# Side-chain swaps in a nanobody against a response regulator domain

The target was a response regulatory domain-containing protein from Alphaproteobacteria, possibly just one domain of the full protein. The site was an exposed strand with its neighbouring helices and loops.

Target sequence: MSLPVPACPPDTELPDAIVRKTVLVIDDDITHRAVICRVADRAGFAAIGAETVEDAELLLGSHQFDCVTLDISLGARSGYDVLKALAKLGFDKPVLIVSGLDVAACRDAAEAARRLALDAVDPLQKPIDPAALRVRLDAARRRPGHIAV

Starting nanobody: QVQLQESGGGLVQAGGSLRLSCAASGRTISDYNMGWFRKAPGKEREFVAAIIFNIGLTYYADSVKGRFAFSRDNAKNTVYLQMNSLKPEDTAVYYCVAISIFTFSLNANSPGSYWGQGTQVTVSS

Computed backbone of the complex, before any changes:
């Protein structure tokens, strides 16, 4: 008989490790999600994508992300549901709206996020310009947050 | 494409232990997040465990928390599922899954996942 092994070996600090800031990419389109994740990875984030609101909520409950990118046009549920979930959690890191909606709708979503006391940065419209996305992600990485080890 | 081969299944008495292995070929496991699912007769496939390497998170289904441990060996291009305190309810075919490094999903039918052929685990009373 052997004792259970913990789900993840606890290693809150590695002696010489560099811990990357993390970003959750919420987008129901596999292609757009992959592009955003790749740009975020090259910008120095450890990136993970969620296809659904339910997967995003599970990840947000399991990990302290340093940034969220959000497609406001999520499948059967509105991206506004994600904004409300973030606000309920007290999420205080940058939120980037990235959507195929027109510029006015993207800005309206960012303003709604700010009314929920979220740190919504300047939004982006799809199709995403990788250079513009990189600028947003670089700015988000520089914002104050939890101490990296 | 990545190919996955599970091994280590078998018959074990309740309360016993098994270690499943999932050897990958064609691609390195560091290109993927890895998971385990299981299928019992008459039931849908269900999530067992996942490791999300990019953010250092290992997530387990409630039914296996504290009993199962997910690990990897990059040098052998292999992941493992250590299963302790086995119950008859754990009887199933266990599948190793490679999921794109940038995707998290609990959905067994998510596109872009690569599946092994499965290994049978049978837990007798």
């Amino acid at each position: 008989m052997s004792l259970p092994v913990p789900a993840c070996p606890p290693d809150t600090e590695l002696p010489d490790a560099i811990v990357r800031k993390t970003v959750l990419v919420i987008d129901d389109d596999i292609t757009h999600r992959a592009v955003i994740c790749r740009v975020a990875d090259r910008a120095g984030f450890a990136a993970i994508g969620a296809e659904t609101v339910e997967d995003a909520e599970l990840l947000l409950g399991s990990h302290q992300f340093d940034c969220v990118t959000l497609d406001i046009s999520l499948g059967a549920r509105s991206g506004y549901d994600v904004l409300k979930a973030l606000a309920k959690l007290g999420f205080d890191k940058p939120v980037l709206i990235v959507s195929g909606l027109d510029v006015a709708a993207c800005r309206d979503a960012a303003e709604a996020a700010r009314r929920l006391a979220l740190d919504a940065v300047d939004p982006l419209q799809k199709p995403i310009d990788p250079a513009a996305l990189r600028v947003r992600l670089d700015a988000a990485r520089r914002r104050p947050g939890h101490i990296a080890v | 494409q990545v190919q996955l081969q599970e091994s280590g299944g078998g018959l074990v008495q309740a309360g016993g232990s098994l270690r499943l292995s999932c050897a990958a070929s064609g691609r390195t496991i560091s290109d993927y997040n890895m998971g385990w699912f299981r299928k019992a007769p008459g039931k849908e496939r269900e999530f067992v465990a996942a490791i999300i390497f990019n953010i250092g998170l290992t997530y387990y289904a409630d039914s296996v928390k504290g009993r199962f441990a997910f690990s990897r060996d990059n040098a052998k291009n292999t992941v493992y599922l250590q299963m302790n305190s086995l119950k008859p309810e754990d009887t199933a075919v266990y599948y190793c899954v490679a999921i794109s490094i940038f995707t998290f999903s609990l959905n067994a039918n998510s596109p872009g996942s690569y599946w092994g052929q499965g290994t049978q685990v049978t837990v007798s009373s």

All structures and binding effects here were computed with a model rather than measured. Numbering is sequential along each chain and follows no antibody scheme.

In the starting nanobody, CDR3 residues F102 and F104 formed backbone hydrogen bonds with target G49, while L106 rested against target L58. In CDR2, I52, I55, L57 and Y59 covered a patch around target I48, L58, S62 and F65.

## Design 1: N54L

N54L in CDR2 gave a predicted loss. Asparagine had hydrogen-bonded to the backbone of target A47, whereas leucine only grazed that area. The nanobody shifted, and its I55 left target F65, suggesting that the branched hydrocarbon fitted poorly.

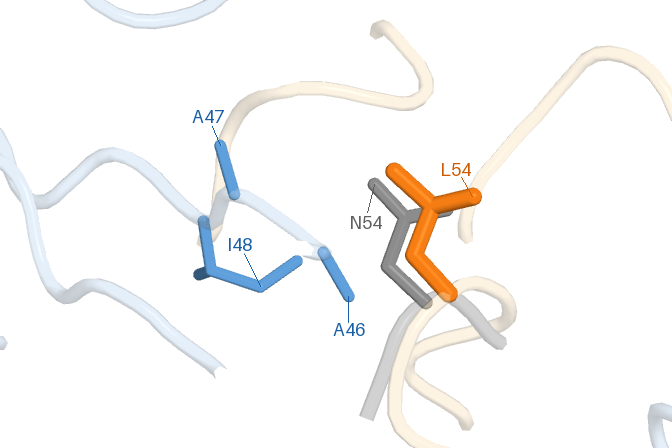
N54L beside target A46, A47 and I48, with the old side chain gray, the new one orange and target residues blue. The close-ups each come from a single predicted structure, whose polar contacts are dashed; the description keeps to bonds found in a majority of the models.

## Design 2: T103E

With T103E in CDR3, predicted affinity rose, making this the running best. Threonine had hardly reached the target, but the longer, negatively charged glutamate lay against target R33 and formed a salt bridge. The nanobody also repositioned, so the charge pair may not have been the whole reason.

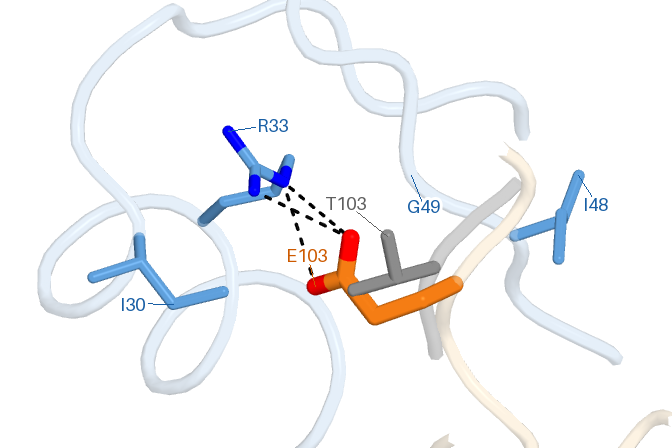
T103E with target I30, R33, I48 and G49.

## Design 3: L106T

L106T scored above the running best and was carried forward. Leucine had leaned on target L58, with its backbone hydrogen-bonded to target D55. In an adjusted pose, threonine kept that bond, settled against D55 and added a side-chain hydrogen bond to it. A small hydroxyl donor suits a carboxylate, which plausibly outweighed the lost hydrophobic contact with L58.

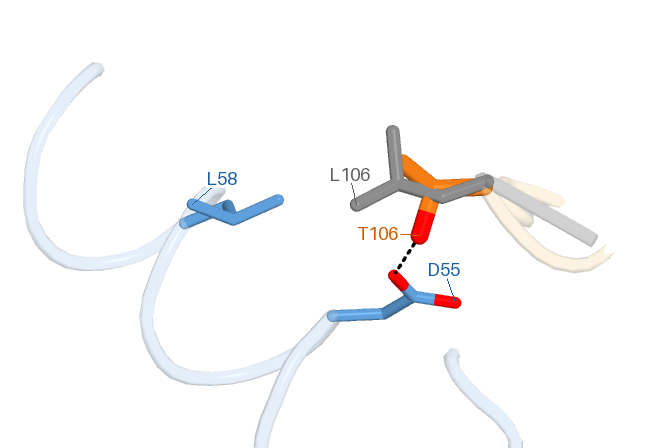
L106T next to target D55 and L58.

## Design 4: G56D/I99R/F102Y

G56D/I99R/F102Y was predicted to bind more tightly, and all three swaps joined T103E/L106T in the running best. Positions 56 and 99 had no persistent target contact before or after. Tyrosine kept phenylalanine's contacts with target C37, D41, A47 and G49.

The nanobody moved, bringing its N54 against target A46 and letting its S110 hydrogen-bond to target E51. No single swap could be credited.

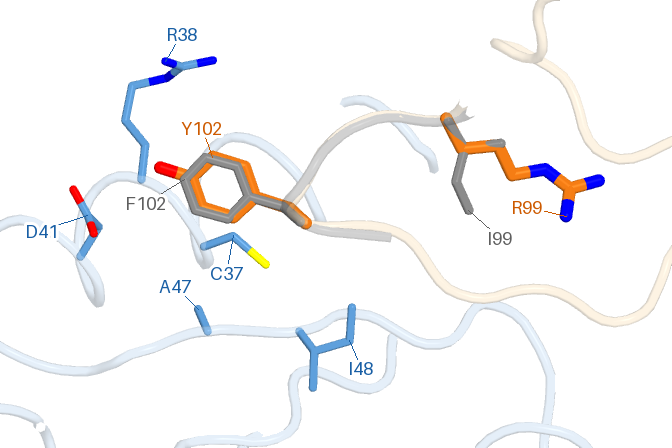
F102Y and I99R, shown with target C37, R38, D41, A47 and I48.

## Design 5: T106W

Predicted affinity fell with T106W. Both hydrogen bonds to target D55 disappeared, and tryptophan found no lasting partner. Binder S110 also lost its bond to target E51. The indole was probably too bulky to sit where threonine had.

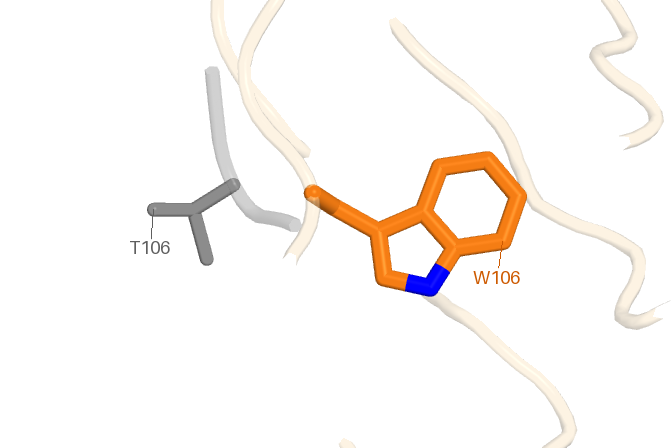
T106W with the old binder laid onto the new pose and no target residue near enough to draw.

## Design 6: S110R

S110R scored level with the running best and was not kept. A salt bridge replaced serine's hydrogen bond to target E51, but the arginine also came close to target R33. Attraction and repulsion may have cancelled.

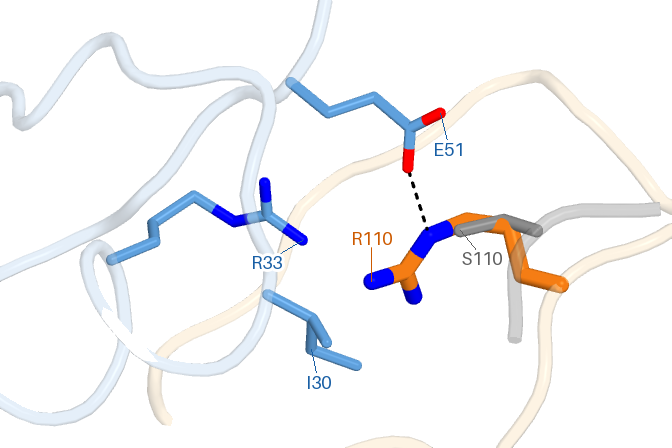
S110R among target I30, R33 and E51.

## Design 7: F104A

F104A caused a large predicted loss. The ring had sat against target I48, D55 and L59. Alanine still touched I48 and L59 and kept the backbone bond to target G49, but a methyl group buries far less surface. Backbone pairing apparently could not make up for the missing ring.

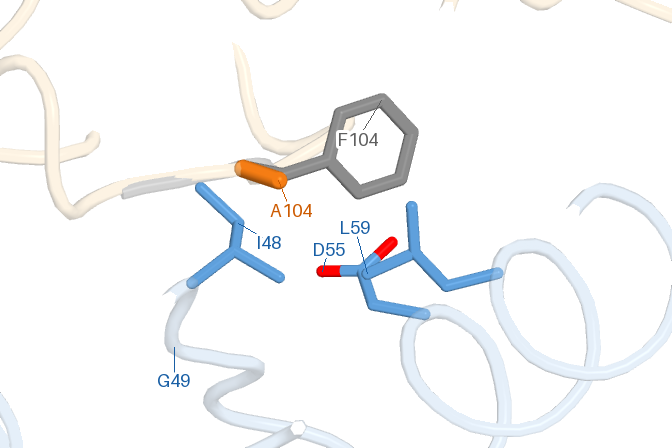
F104A with target I48, G49, D55 and L59.

## Design 8: N54S

N54S left predicted affinity about unchanged, so asparagine stayed. Serine gave up contact with target A46 but preserved the hydrogen bond to the backbone of target A47. A smaller polar residue seemed sufficient.

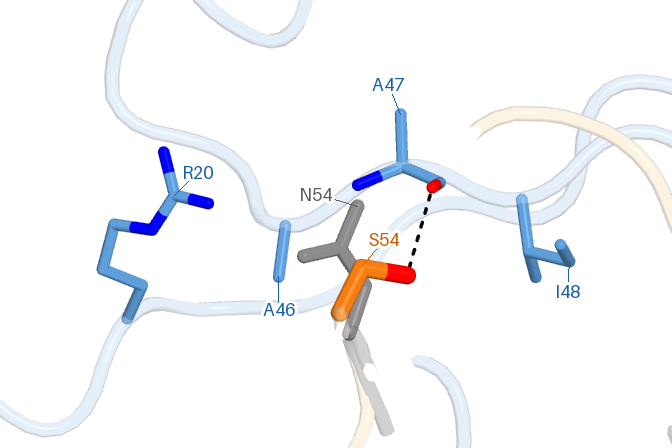
N54S near target R20, A46, A47 and I48.

## Design 9: Y59M

Y59M brought neither a predicted gain nor a loss and was set aside. Tyrosine had contacted target L58, and methionine reached both L58 and target L59. This leucine surface appeared to accept a flexible hydrophobic chain as readily as a ring.

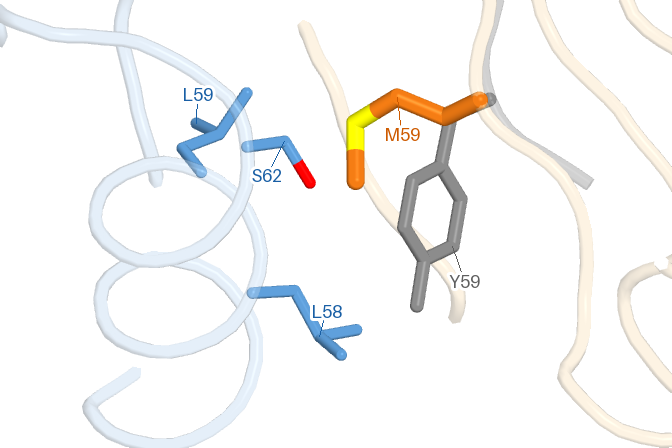
Y59M beside target L58, L59 and S62.

## Design 10: E103T

The reversion E103T scored about the same as the running best, which kept its glutamate. Threonine lost the salt bridge to target R33, and the contacts did not explain why an earlier gain could now be undone so cheaply. Perhaps the swaps adopted since had made the bridge dispensable.

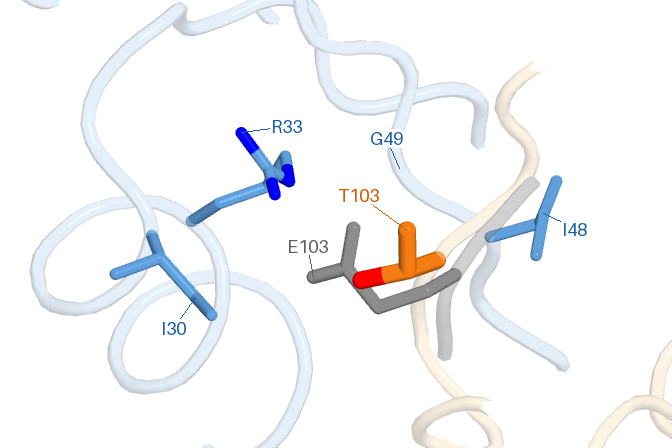
E103T with target I30, R33, I48 and G49.

## Design 11: S105E

S105E was predicted to bind more weakly. Serine had only brushed target E51 and D55. Glutamate gained a salt bridge to target R33 but put its negative charge near E51. Since binder E103 already paired with R33, the repulsion may have cost more than another bridge offered.

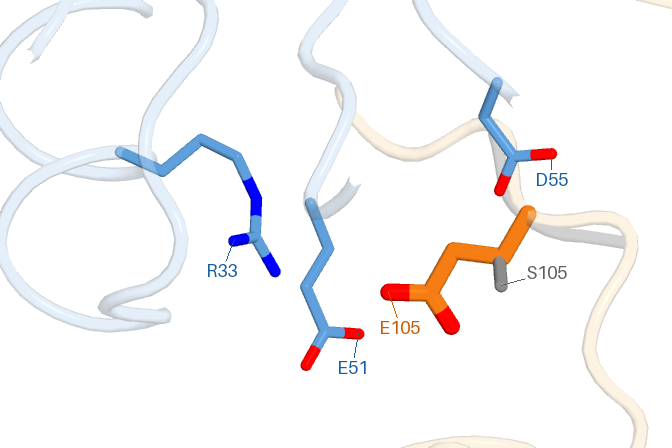
S105E among target R33, E51 and D55.

## Design 12: N54G

Predicted affinity held steady with N54G, which was not adopted. Glycine lost the hydrogen bond to target A47 and scarcely met target A46. That bond therefore looked optional, and leucine's earlier loss more likely reflected its shape or hydrophobicity, although it was tested in a different background.

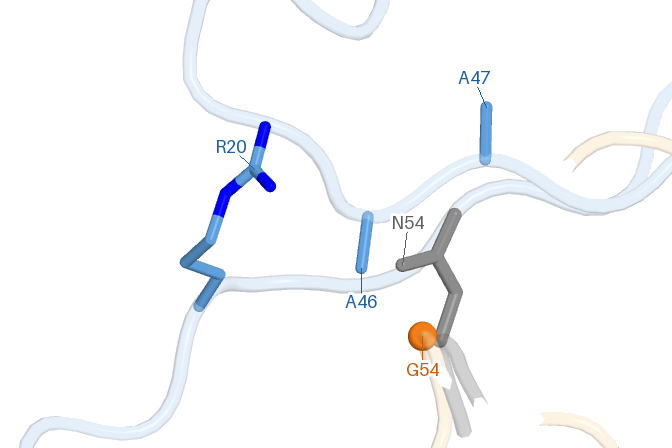
N54G near target R20, A46 and A47.

## Design 13: Y102Q/T106N/S110H

Y102Q/T106N/S110H scored far below the running best. The original residues had engaged the target's C37/D41/A47 patch, D55 and E51, respectively. The variant could not be placed reliably on the target, so its contacts were unknown and the loss could not be assigned to one swap.

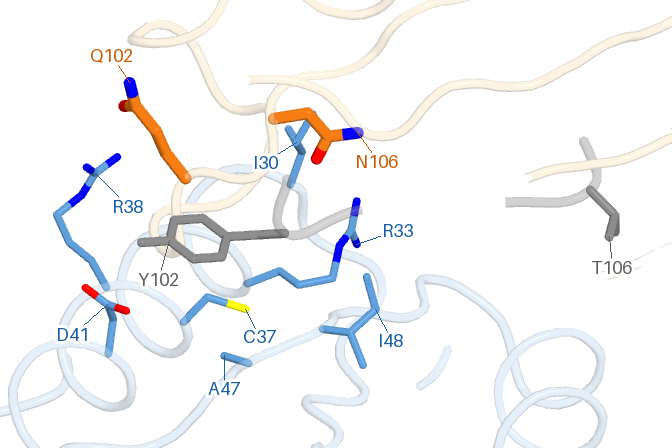
Y102Q and T106N laid onto the earlier design's pose, with target residues including R33, C37, D41 and A47.

## Design 14: E103D/T106N/S110W

Predicted affinity fell sharply with E103D/T106N/S110W. Aspartate kept the salt bridge to target R33 but no longer lay along it. Asparagine lost threonine's hydrogen bonds to target D55, and tryptophan rested on target R33 and E51 without serine's hydrogen bond. Losing the D55 bonds was a plausible contributor, as with T106W, but was not isolated here.

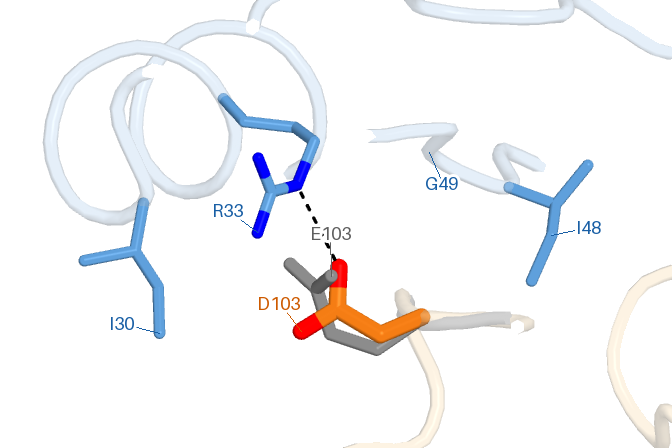
E103D with target I30, R33, I48 and G49.

## Design 15: Y102S

Y102S produced a predicted loss. Serine retained the backbone bond to target G49 and contact with target C37, but fell short of target D41 and A47. Binder F104 also lost contact with target I48. As at position 104, the ring's broad surface seemed to matter.

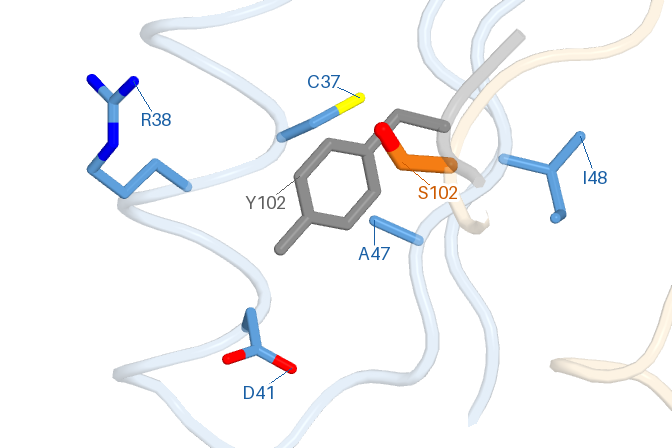
Y102S beside target C37, R38, D41, A47 and I48.

## Design 16: N107R

N107R scored on a par with the running best and was not retained. Asparagine had made only glancing contact with target E51, while arginine lay against it in a salt bridge. Surface charge pairs often return little once both partners shed water and lose mobility, which may have applied here.

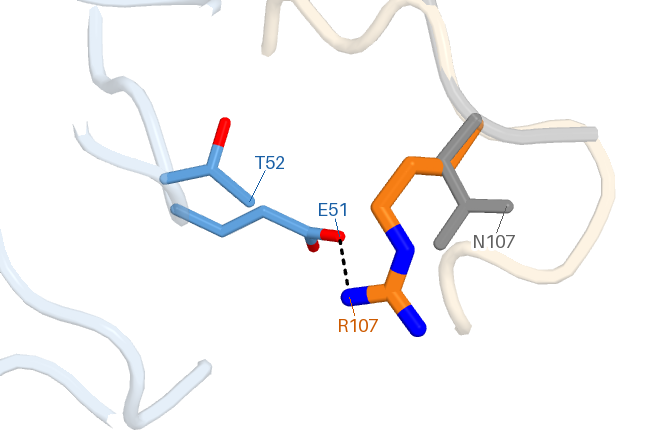
N107R next to target E51 and T52.

## Design 17: N33S/L57V/E103D

N33S/L57V/E103D scored below the running best. In CDR1, serine lost asparagine's faint contact with target I48. Valine lost leucine's contact with target S62 and only skimmed target H63. Aspartate again bridged to target R33 without glutamate's close packing. Each swap shortened a side chain, so reduced reach was a possible cause, but their effects could not be separated.

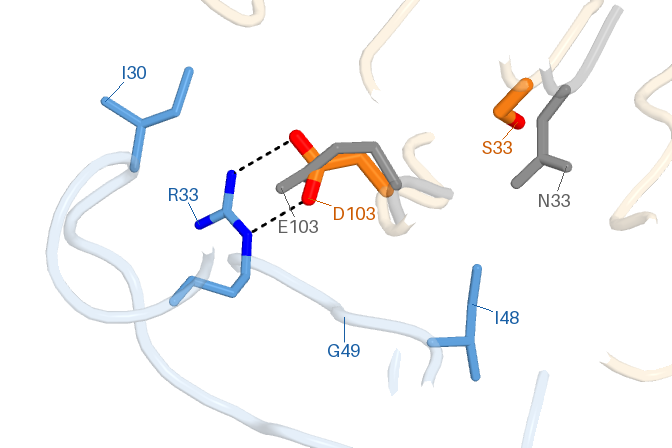
E103D and N33S, shown with target I30, R33, I48 and G49.

## Design 18: N33W

With N33W, the nanobody was predicted to bind more weakly. Asparagine had lightly touched target I48, and tryptophan made no stable contact. The pose changed, however: binder I101 took over the backbone bond to target G49 from Y102, which moved from target D41 and A47 toward target R33 and A34. The added bulk probably pushed CDR3 out of register.

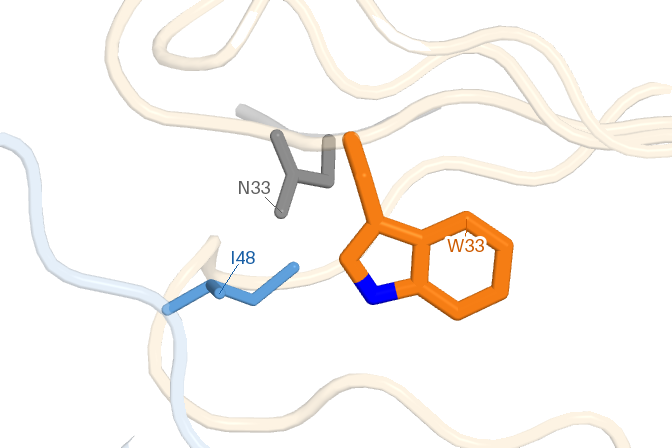
N33W near target I48.

## The final design: G56D/I99R/F102Y/T103E/L106T

Design 4 was the best overall. It scored far above the starting nanobody, and its interface was modelled with confidence.

Final sequence: QVQLQESGGGLVQAGGSLRLSCAASGRTISDYNMGWFRKAPGKEREFVAAIIFNIDLTYYADSVKGRFAFSRDNAKNTVYLQMNSLKPEDTAVYYCVARSIYEFSTNANSPGSYWGQGTQVTVSS

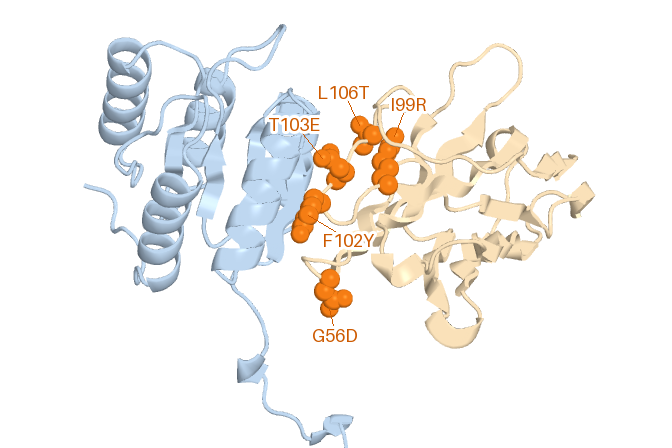
The final complex, with the target pale blue, the nanobody pale orange and side chains that differ from the start as orange spheres.

## What this target wants from a binder

The predictions favored a CDR3 that paired its backbone with target G49 and placed aromatic rings on either side. Tyrosine or phenylalanine at 102 covered target C37, D41 and A47, and phenylalanine at 104 covered target I48 and L59. At 106, they favored a compact threonine that hydrogen-bonded to target D55.

Glutamate at 103 suited target R33, although threonine did about as well in the final background. In CDR2, I52, I55 and L57 supplied hydrophobic contact but were never tested individually. Position 59 accepted tyrosine or methionine, and 54 accepted asparagine, serine or glycine.

The predictions argued against replacing either CDR3 ring with a small residue, and against leucine at 54, tryptophan at 33 or 106, and glutamate at 105 near target E51. New salt bridges to E51 brought no predicted gain, so preserving the ring contacts, the backbone register and the bonds to target D55 appeared to matter more than adding charge pairs.